The starting design is a 119-residue nanobody (VHH) set against an acyl-CoA thioesterase from Alphaproteobacteria, with its CDR2 lying along a target helix and its CDR3 reaching a neighbouring strand. All structures and outcomes described here are computed rather than measured.

Target sequence: MSEAPVAQFWFAATALPEHIDELGHVNNKVYVAWAEEAGVRHWRAFATPAEQAQYVWVAARFEMDFLRETKLGETLRVETWLGELRGAHFDRHVRILGADGKERARAKTTWALLDAVKRRPARVPIELAERFARTVC

Starting nanobody: EVQLVESGGGLVQPGGSLRLSCAASGFTLSSYQMSWVRQAPGKGLEWVSYIFPSYGSTNYADSVKGRFTISRDNSKNTLYLQMNSLRAEDTASYYCARGSFFTIGLDVWGQGTLVTVSS

Structure prediction before any mutation:
């Protein structure tokens, strides 16, 4: 069994009544929202004030596998880490684990960096890439 | 055109309360992630709170948990931050800002409203 990547950031979430679909389980759209939240929280936790003001990440591709159901009241661990830097792009990985340690969902998003002030693509600064690659929550 | 306009800042004593408002125009507020971010004098930006669209997930920085409440009124297209039990360290300019599902980071910012907590 291959070793699982270490999360660079994580947070706990709870399946609430508003998350539950007509089948009695967490709606797939909620997993997508949790994956979005992981990226937002990670960025805000570790980007400098200048970087937060200057840069926006834009999704180029989003992929998610829905692996196991989640019931009302379950606690989840939403974990994320950054993958390979490819010029102006990073892959972001998310896995969403139940209390039993089993994956509920898994995502990969390809993000492109944009200079928000000039509204054009920007290269990922080396310092930024290195900081996020080494960060452990 | 997309705009965010904050109001409700001012001078308040420690232990006091304020409610900040952020009027949104040019987009439907409930369709976007909305955040409150603050900047104390001479300091960097600090995320305070956010609310996500549809499922309404909310989150708070540890420094404000239990004291601040983010909310929205969709009929008025307005975001709120209720600030209770204010402390001197809450002194800052407070900004509302917009994110979207397809972005990380905040692409629209208000002008900010100043909150001063002082005896």
């Amino acid at each position: 069994m291959s070793e699982a990547p270490v999360a660079q950031f994580w947070f706990a979430a709870t399946a609430l009544p508003e998350h539950i679909d007509e089948l009695g389980h967490v709606n797939n759209k909620v997993y997508v929202a949790w994956a979005e939240e992981a990226g937002v929280r990670h960025w805000r936790a570790f980007a400098t004030p200048a970087e937060q003001a200057q840069y926006v990440w834009v999704a180029a591709r989003f992929e998610m596998d829905f692996l196991r159901e989640t019931k009302l009241g379950e606690t989840l661990r939403v974990e994320t880490w950054l993958g390979e830097l490819r010029g102006a792009h990073f892959d972001r990985h998310v896995r969403i684990l139940g209390a039993d340690g089993k994956e509920r969902a898994r995502a990969k998003t390809t993000w492109a960096l944009l200079d928000a002030v000039k509204r054009r693509p920007a290269r990922v600064p080396i310092e930024l890439a290195e900081r996020f690659a080494r960060t452990v929550c | 055109e997309v705009q965010l306009v904050e109001s409700g800042g001012g001078l308040v004593q420690p232990g006091g309360s304020l409610r900040l408002s952020c009027a949104a125009s040019g987009f439907t507020l409930s369709s976007y992630q909305m955040s409150w971010v603050r900047q104390a004098p001479g300091k960097g930006l600090e995320w305070v709170s956010y609310i996500f669209p549809s499922y309404g997930s909310t989150n708070y920085a540890d420094s404000v948990k239990g004291r601040f409440t983010i909310s929205r009124d969709n009929s008025k297209n307005t975001l709120y931050l209720q600030m209770n039990s204010l402390r001197a360290e809450d002194t800052a300019s407070y900004y509302c800002a917009r994110g979207s599902f397809f972005t990380i980071g905040l692409d629209v910012w208000g002008q900010g409203t100043l909150v001063t907590v002082s005896s």

Numbering is sequential along each chain and follows no antibody scheme. In CDR2, Y50 hydrogen-bonds to target E37 and R41, S57 bonds to the same glutamate, and F52 and Y55 rest on the helix. In CDR3, the backbones of F102 and I104 pair with those of target A59 and W57, while the I104 side chain nestles among target G39, W43, W57 and W111. Framework residues L45 and W47 meet target P49 and R44. Each variant is made from the best design so far, called the template.

After I104→P and L106→E in CDR3, the binder is predicted to show a large loss in affinity relative to the template. No reliable bound arrangement emerges. Proline lacks an amide hydrogen and may disrupt the backbone pairing with target W57, while glutamate puts a charge where leucine grazed target R44 and V56. Either change could be responsible.

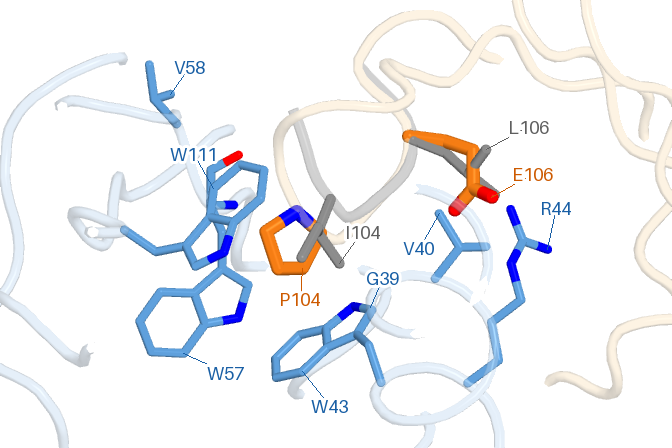
I104→P and L106→E are laid onto the template's pose near target W43, R44, W57 and W111, with old side chains gray, new ones orange and target residues blue. Only one of the repeated predictions is pictured each time, with dashes for its possible hydrogen bonds; a bond that most other predictions lack is treated as absent in the text.

Against the template, S57→P in CDR2 with I104→R in CDR3 likely loses heavily on binding. The variant cannot be placed with confidence. Proline removes the hydroxyl that bonded to target E37, and arginine is probably too long and polar for the largely aromatic site that isoleucine occupied.

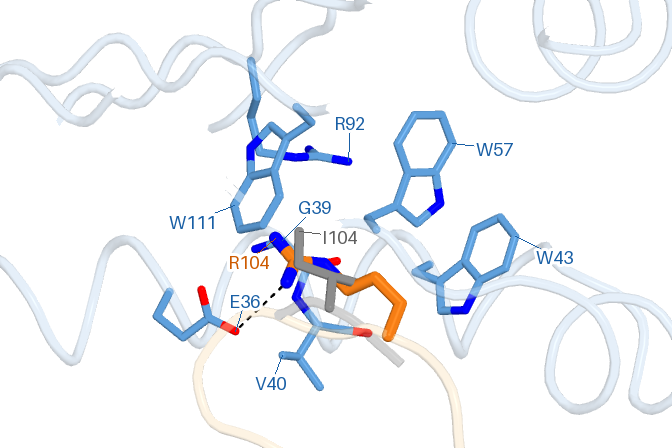
I104→R is shown among target G39, W43, W57 and W111.

The CDR3 pair T103→F and I104→V likely disfavors complex formation. With the pose again uncertain, the new contacts are unknown. Valine may underfill the space among the target tryptophans, or phenylalanine may be too bulky where threonine lay against target V56. The starting design remains the template.

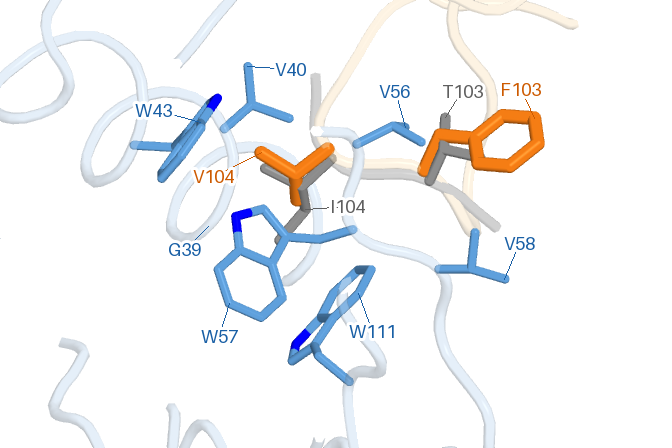
T103→F and I104→V are shown with target W43, V56, W57 and W111.

In comparison to the template, the binder carrying Y50→D in CDR2 shows a predicted gain in affinity for the target. The tyrosine's hydrogen bonds to target E37 and R41 give way to a salt bridge with target R44. Binder F52 shifts from target E36 to V40, while binder Y55 and T103 lose their packing against target K29 and V56, respectively. The charge pair appears to outweigh these losses, and the variant becomes the template.

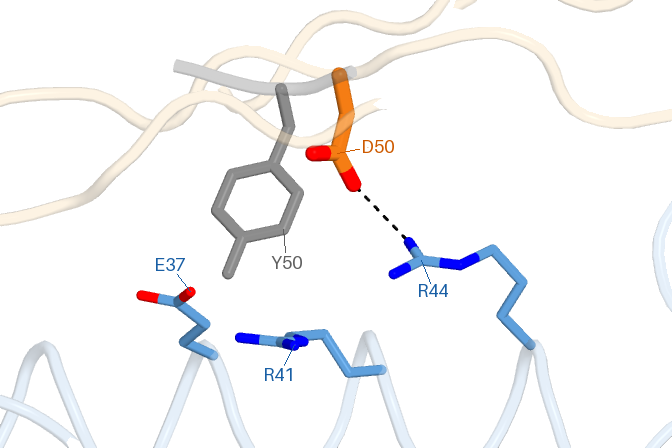
Y50→D is shown beside target E37, R41 and R44.

After Q33→E in CDR1, the binder is expected to lose affinity relative to the template. Glutamine and glutamate both merely brush target V40, so the contacts do not explain the result. One possibility is that the new charge sits at the interface without a partner.

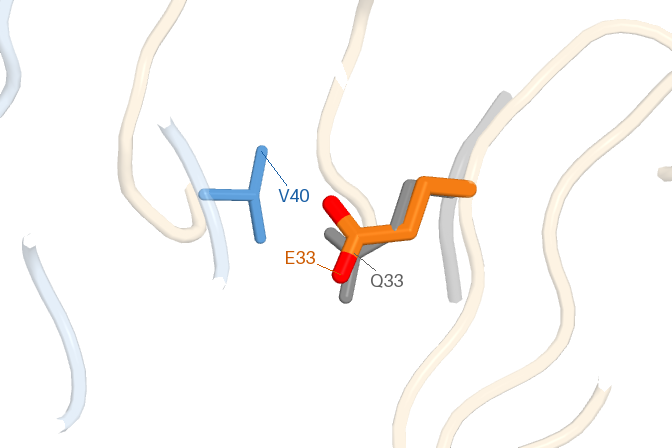
Q33→E is shown next to target V40.

Against the template, T103→I with L106→F in CDR3 likely loses on binding. Threonine only skimmed target W57, V58 and W111, whereas isoleucine packs against target V56, a residue that binder position 106 hardly reaches before or after. Binder F52, F102 and I104 also gain packing, on target E36, A59 and V40, respectively. These added contacts leave the loss unexplained, and the pair is not kept.

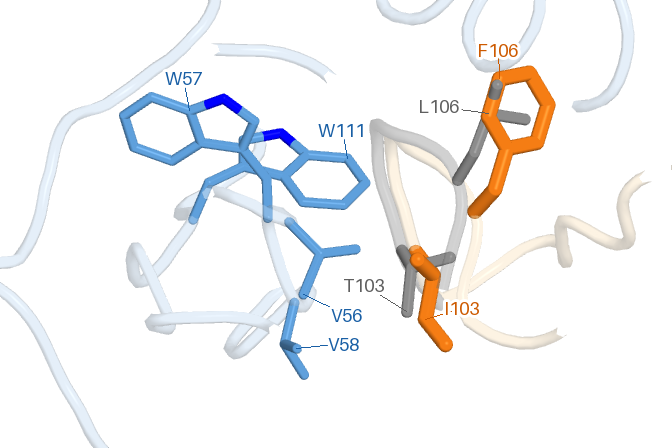
T103→I and L106→F are shown with target V56, W57, V58 and W111.

Combining F52→N in CDR2 with T103→Y in CDR3 likely disfavors complex formation strongly. No dependable pose is found. Asparagine would not reproduce the broad ring surface that covered target E37 and V40, and tyrosine may crowd the target strand that threonine lightly touched, although the two effects cannot be separated.

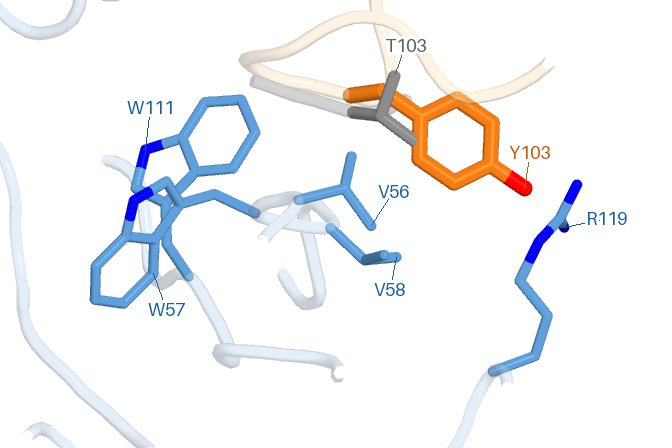
T103→Y is shown near target V56, W57, V58 and W111.

In comparison to the template, the binder carrying L106→F and D107→L in CDR3 shows a computed gain in affinity. Aspartate made only glancing contact with target V56 and R119. Leucine settles against target V56, L114, A116 and R119, with a backbone hydrogen bond to that arginine. Binder F52, T103 and I104 add packing on target E36, V56 and V40, respectively, while F106 stays marginal. A nonpolar side chain on this mostly hydrophobic patch is a plausible source of the gain, but no variant isolates it. Both changes are carried forward.

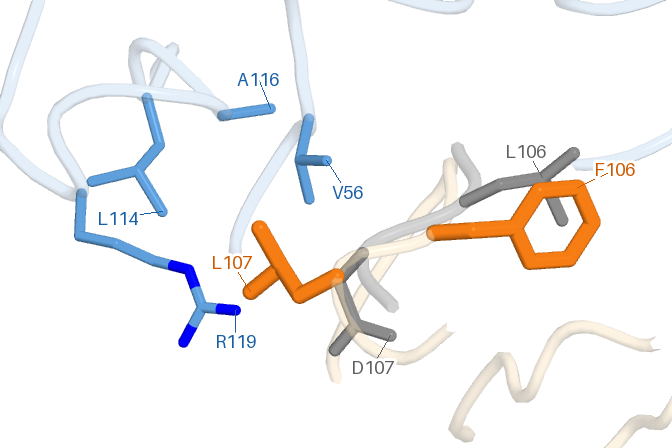
L106→F and D107→L are shown with target V56, L114, A116 and R119.

After F52→V in CDR2 and F102→H in CDR3, the modelled affinity falls far below that of the template. The binder has no well-defined placement. Valine is probably too small to span target E36, E37 and V40 as the ring did, and the more polar histidine may unsettle the segment that packed and paired with target A59.

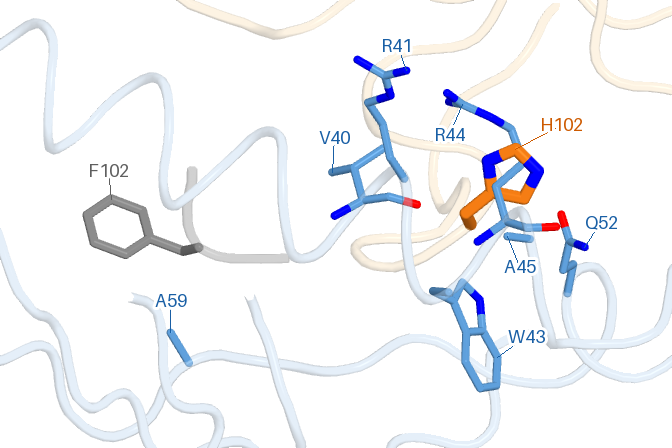
F102→H is laid onto the template's pose, with target W43, R44 and A59 among the residues drawn.

Against the template, P53→Y in CDR2 likely wins on binding. Proline scarcely reached target E36, whereas tyrosine lies against target A33 and E36 and hydrogen-bonds to the glutamate. Binder Y55 also regains its contact with target K29. A longer side chain with a hydrogen-bond donor seems to suit this acidic part of the helix, and Y53 enters the template.

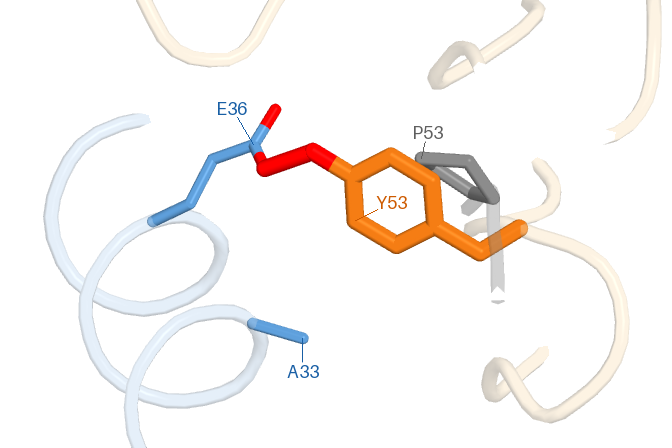
P53→Y is shown beside target A33 and E36.

S57→T in CDR2 likely disfavors complex formation. Threonine retains a hydroxyl but loses the serine's hydrogen bond to target E37. Binder Y55 also gives up a backbone hydrogen bond to target H19 and its packing on K29, and binder F102 no longer packs against target A59. The extra methyl group may turn the hydroxyl away and displace the loop, so even a conservative change can have effects well beyond its own position.

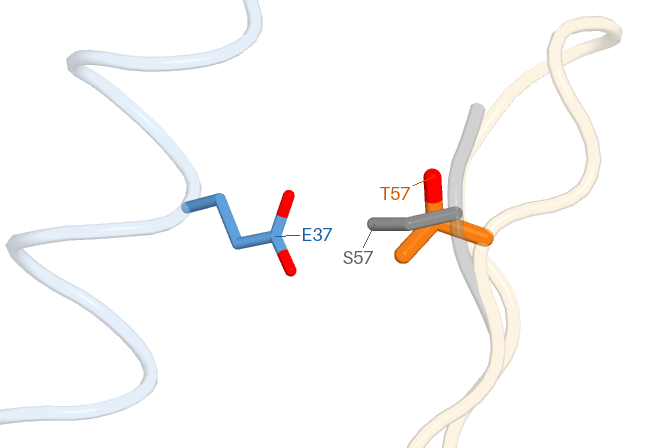
S57→T is shown next to target E37.

In comparison to the template, the binder carrying D50→G in CDR2 shows a large predicted loss of affinity. The salt bridge to target R44 disappears, and glycine makes no lasting contact in its place. Packing is also lost between binder F52 and target E36, and between binder L107 and target L114. That aspartate outperforms both tyrosine and glycine suggests that its charge matters, beyond any relief from having a smaller side chain.

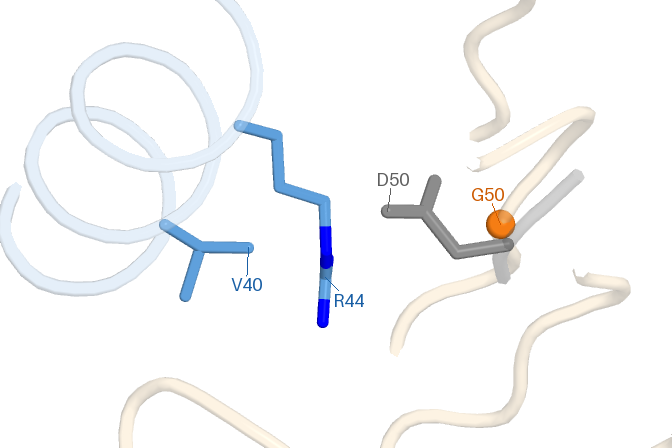
D50→G is shown with target V40 and R44.

After F106→Q in CDR3, the binder is expected to show far lower affinity than the template. No convincing pose remains, although the phenylalanine only grazed target V56. Direct contacts therefore do not account for the loss. The ring may instead support the shape of CDR3 from within the nanobody, a role that polar glutamine would fill poorly.

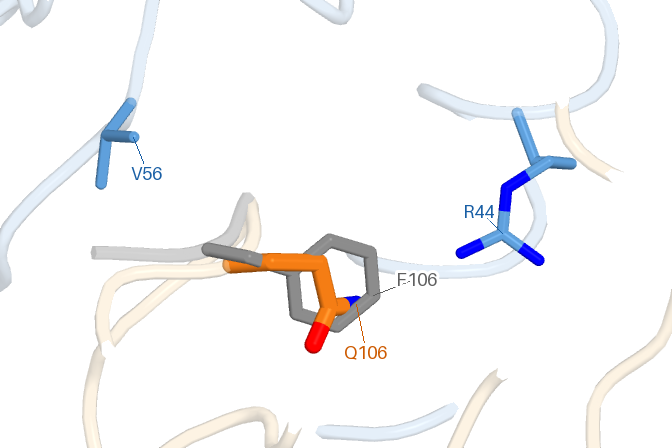
F106→Q is shown near target R44 and V56.

Against the template, N59→D in CDR2 likely loses on binding. Asparagine hydrogen-bonded to target E37, whereas aspartate packs against target R41 and forms a salt bridge with it. Binder F106 gains contact with target R44, but binder F52 parts from target E36 and binder Y55 loses its backbone bond to target H19. Replacing a donor with a negative charge near target E37 may cost more than the new bridge returns.

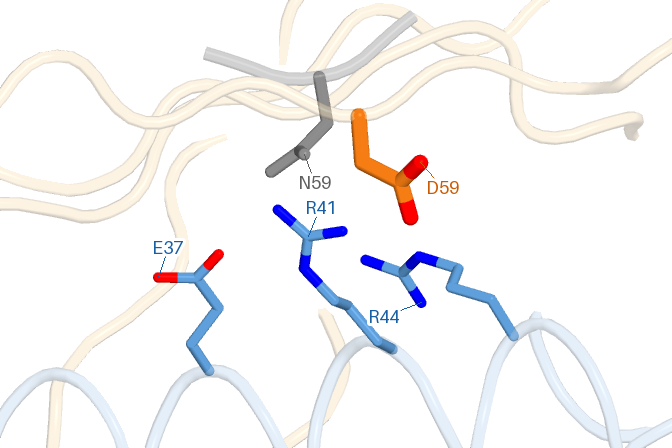
N59→D is shown with target E37, R41 and R44.

Y53→K in CDR2 together with F102→Y in CDR3 likely favors complex formation. Lysine trades the tyrosine's packing and hydrogen bond for a salt bridge with target E36. Binder Y102 keeps the backbone pairing with target A59 but no longer packs against it, and binder F52 and F101 both lose their packing on target E36. The charge pair may drive the gain, though neither change is tested alone. Both are kept.

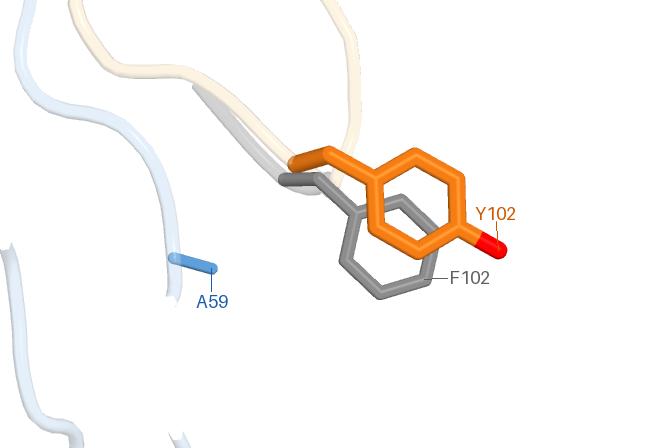
F102→Y is shown beside target A59.

This variant is the best design overall, differing from the start by Y50→D, P53→K, F102→Y, L106→F and D107→L. Its interface is modelled with confidence, and it is predicted to bind far better than the starting nanobody.

Final nanobody: EVQLVESGGGLVQPGGSLRLSCAASGFTLSSYQMSWVRQAPGKGLEWVSDIFKSYGSTNYADSVKGRFTISRDNSKNTLYLQMNSLRAEDTASYYCARGSFYTIGFLVWGQGTLVTVSS

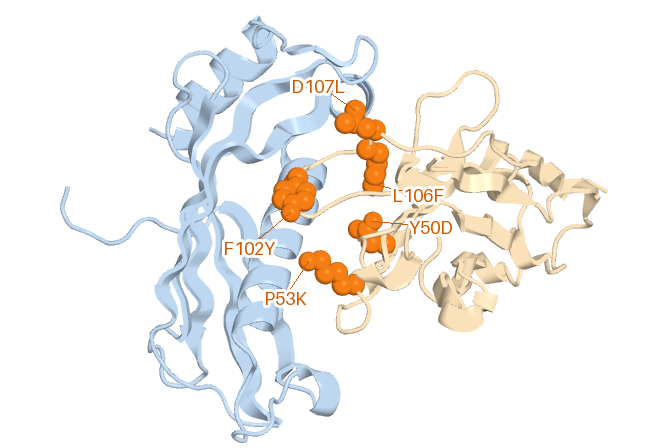
The final complex is shown with the target pale blue, the binder pale orange and the side chains that differ from the start as orange spheres.

Along the target helix, the predictions favor precisely placed complementary charges: aspartate at binder position 50 for target R44, and lysine at 53 for target E36, where tyrosine also improves on proline. They favor the small neutral donors S57 and N59 facing target E37, with the binder's aromatic F52 and Y55 covering the helix. Along the target strand, the preferred CDR3 keeps its backbone pairing with target W57 and A59, an aromatic residue at 102, threonine at 103 and isoleucine at 104 among the target tryptophans. It also has a hydrophobic residue at 106 and leucine at 107 for the patch around target V56, L114 and A116.

Single changes argue against removing the binder's acid at 50, adding acids at 33 or 59, branching the side chain at 57, or making 106 polar. Paired changes argue, less decisively, against shrinking F52, enlarging T103 or replacing I104. Added packing or a new salt bridge does not by itself ensure better predicted binding, particularly when it costs a hydrogen bond to target E37.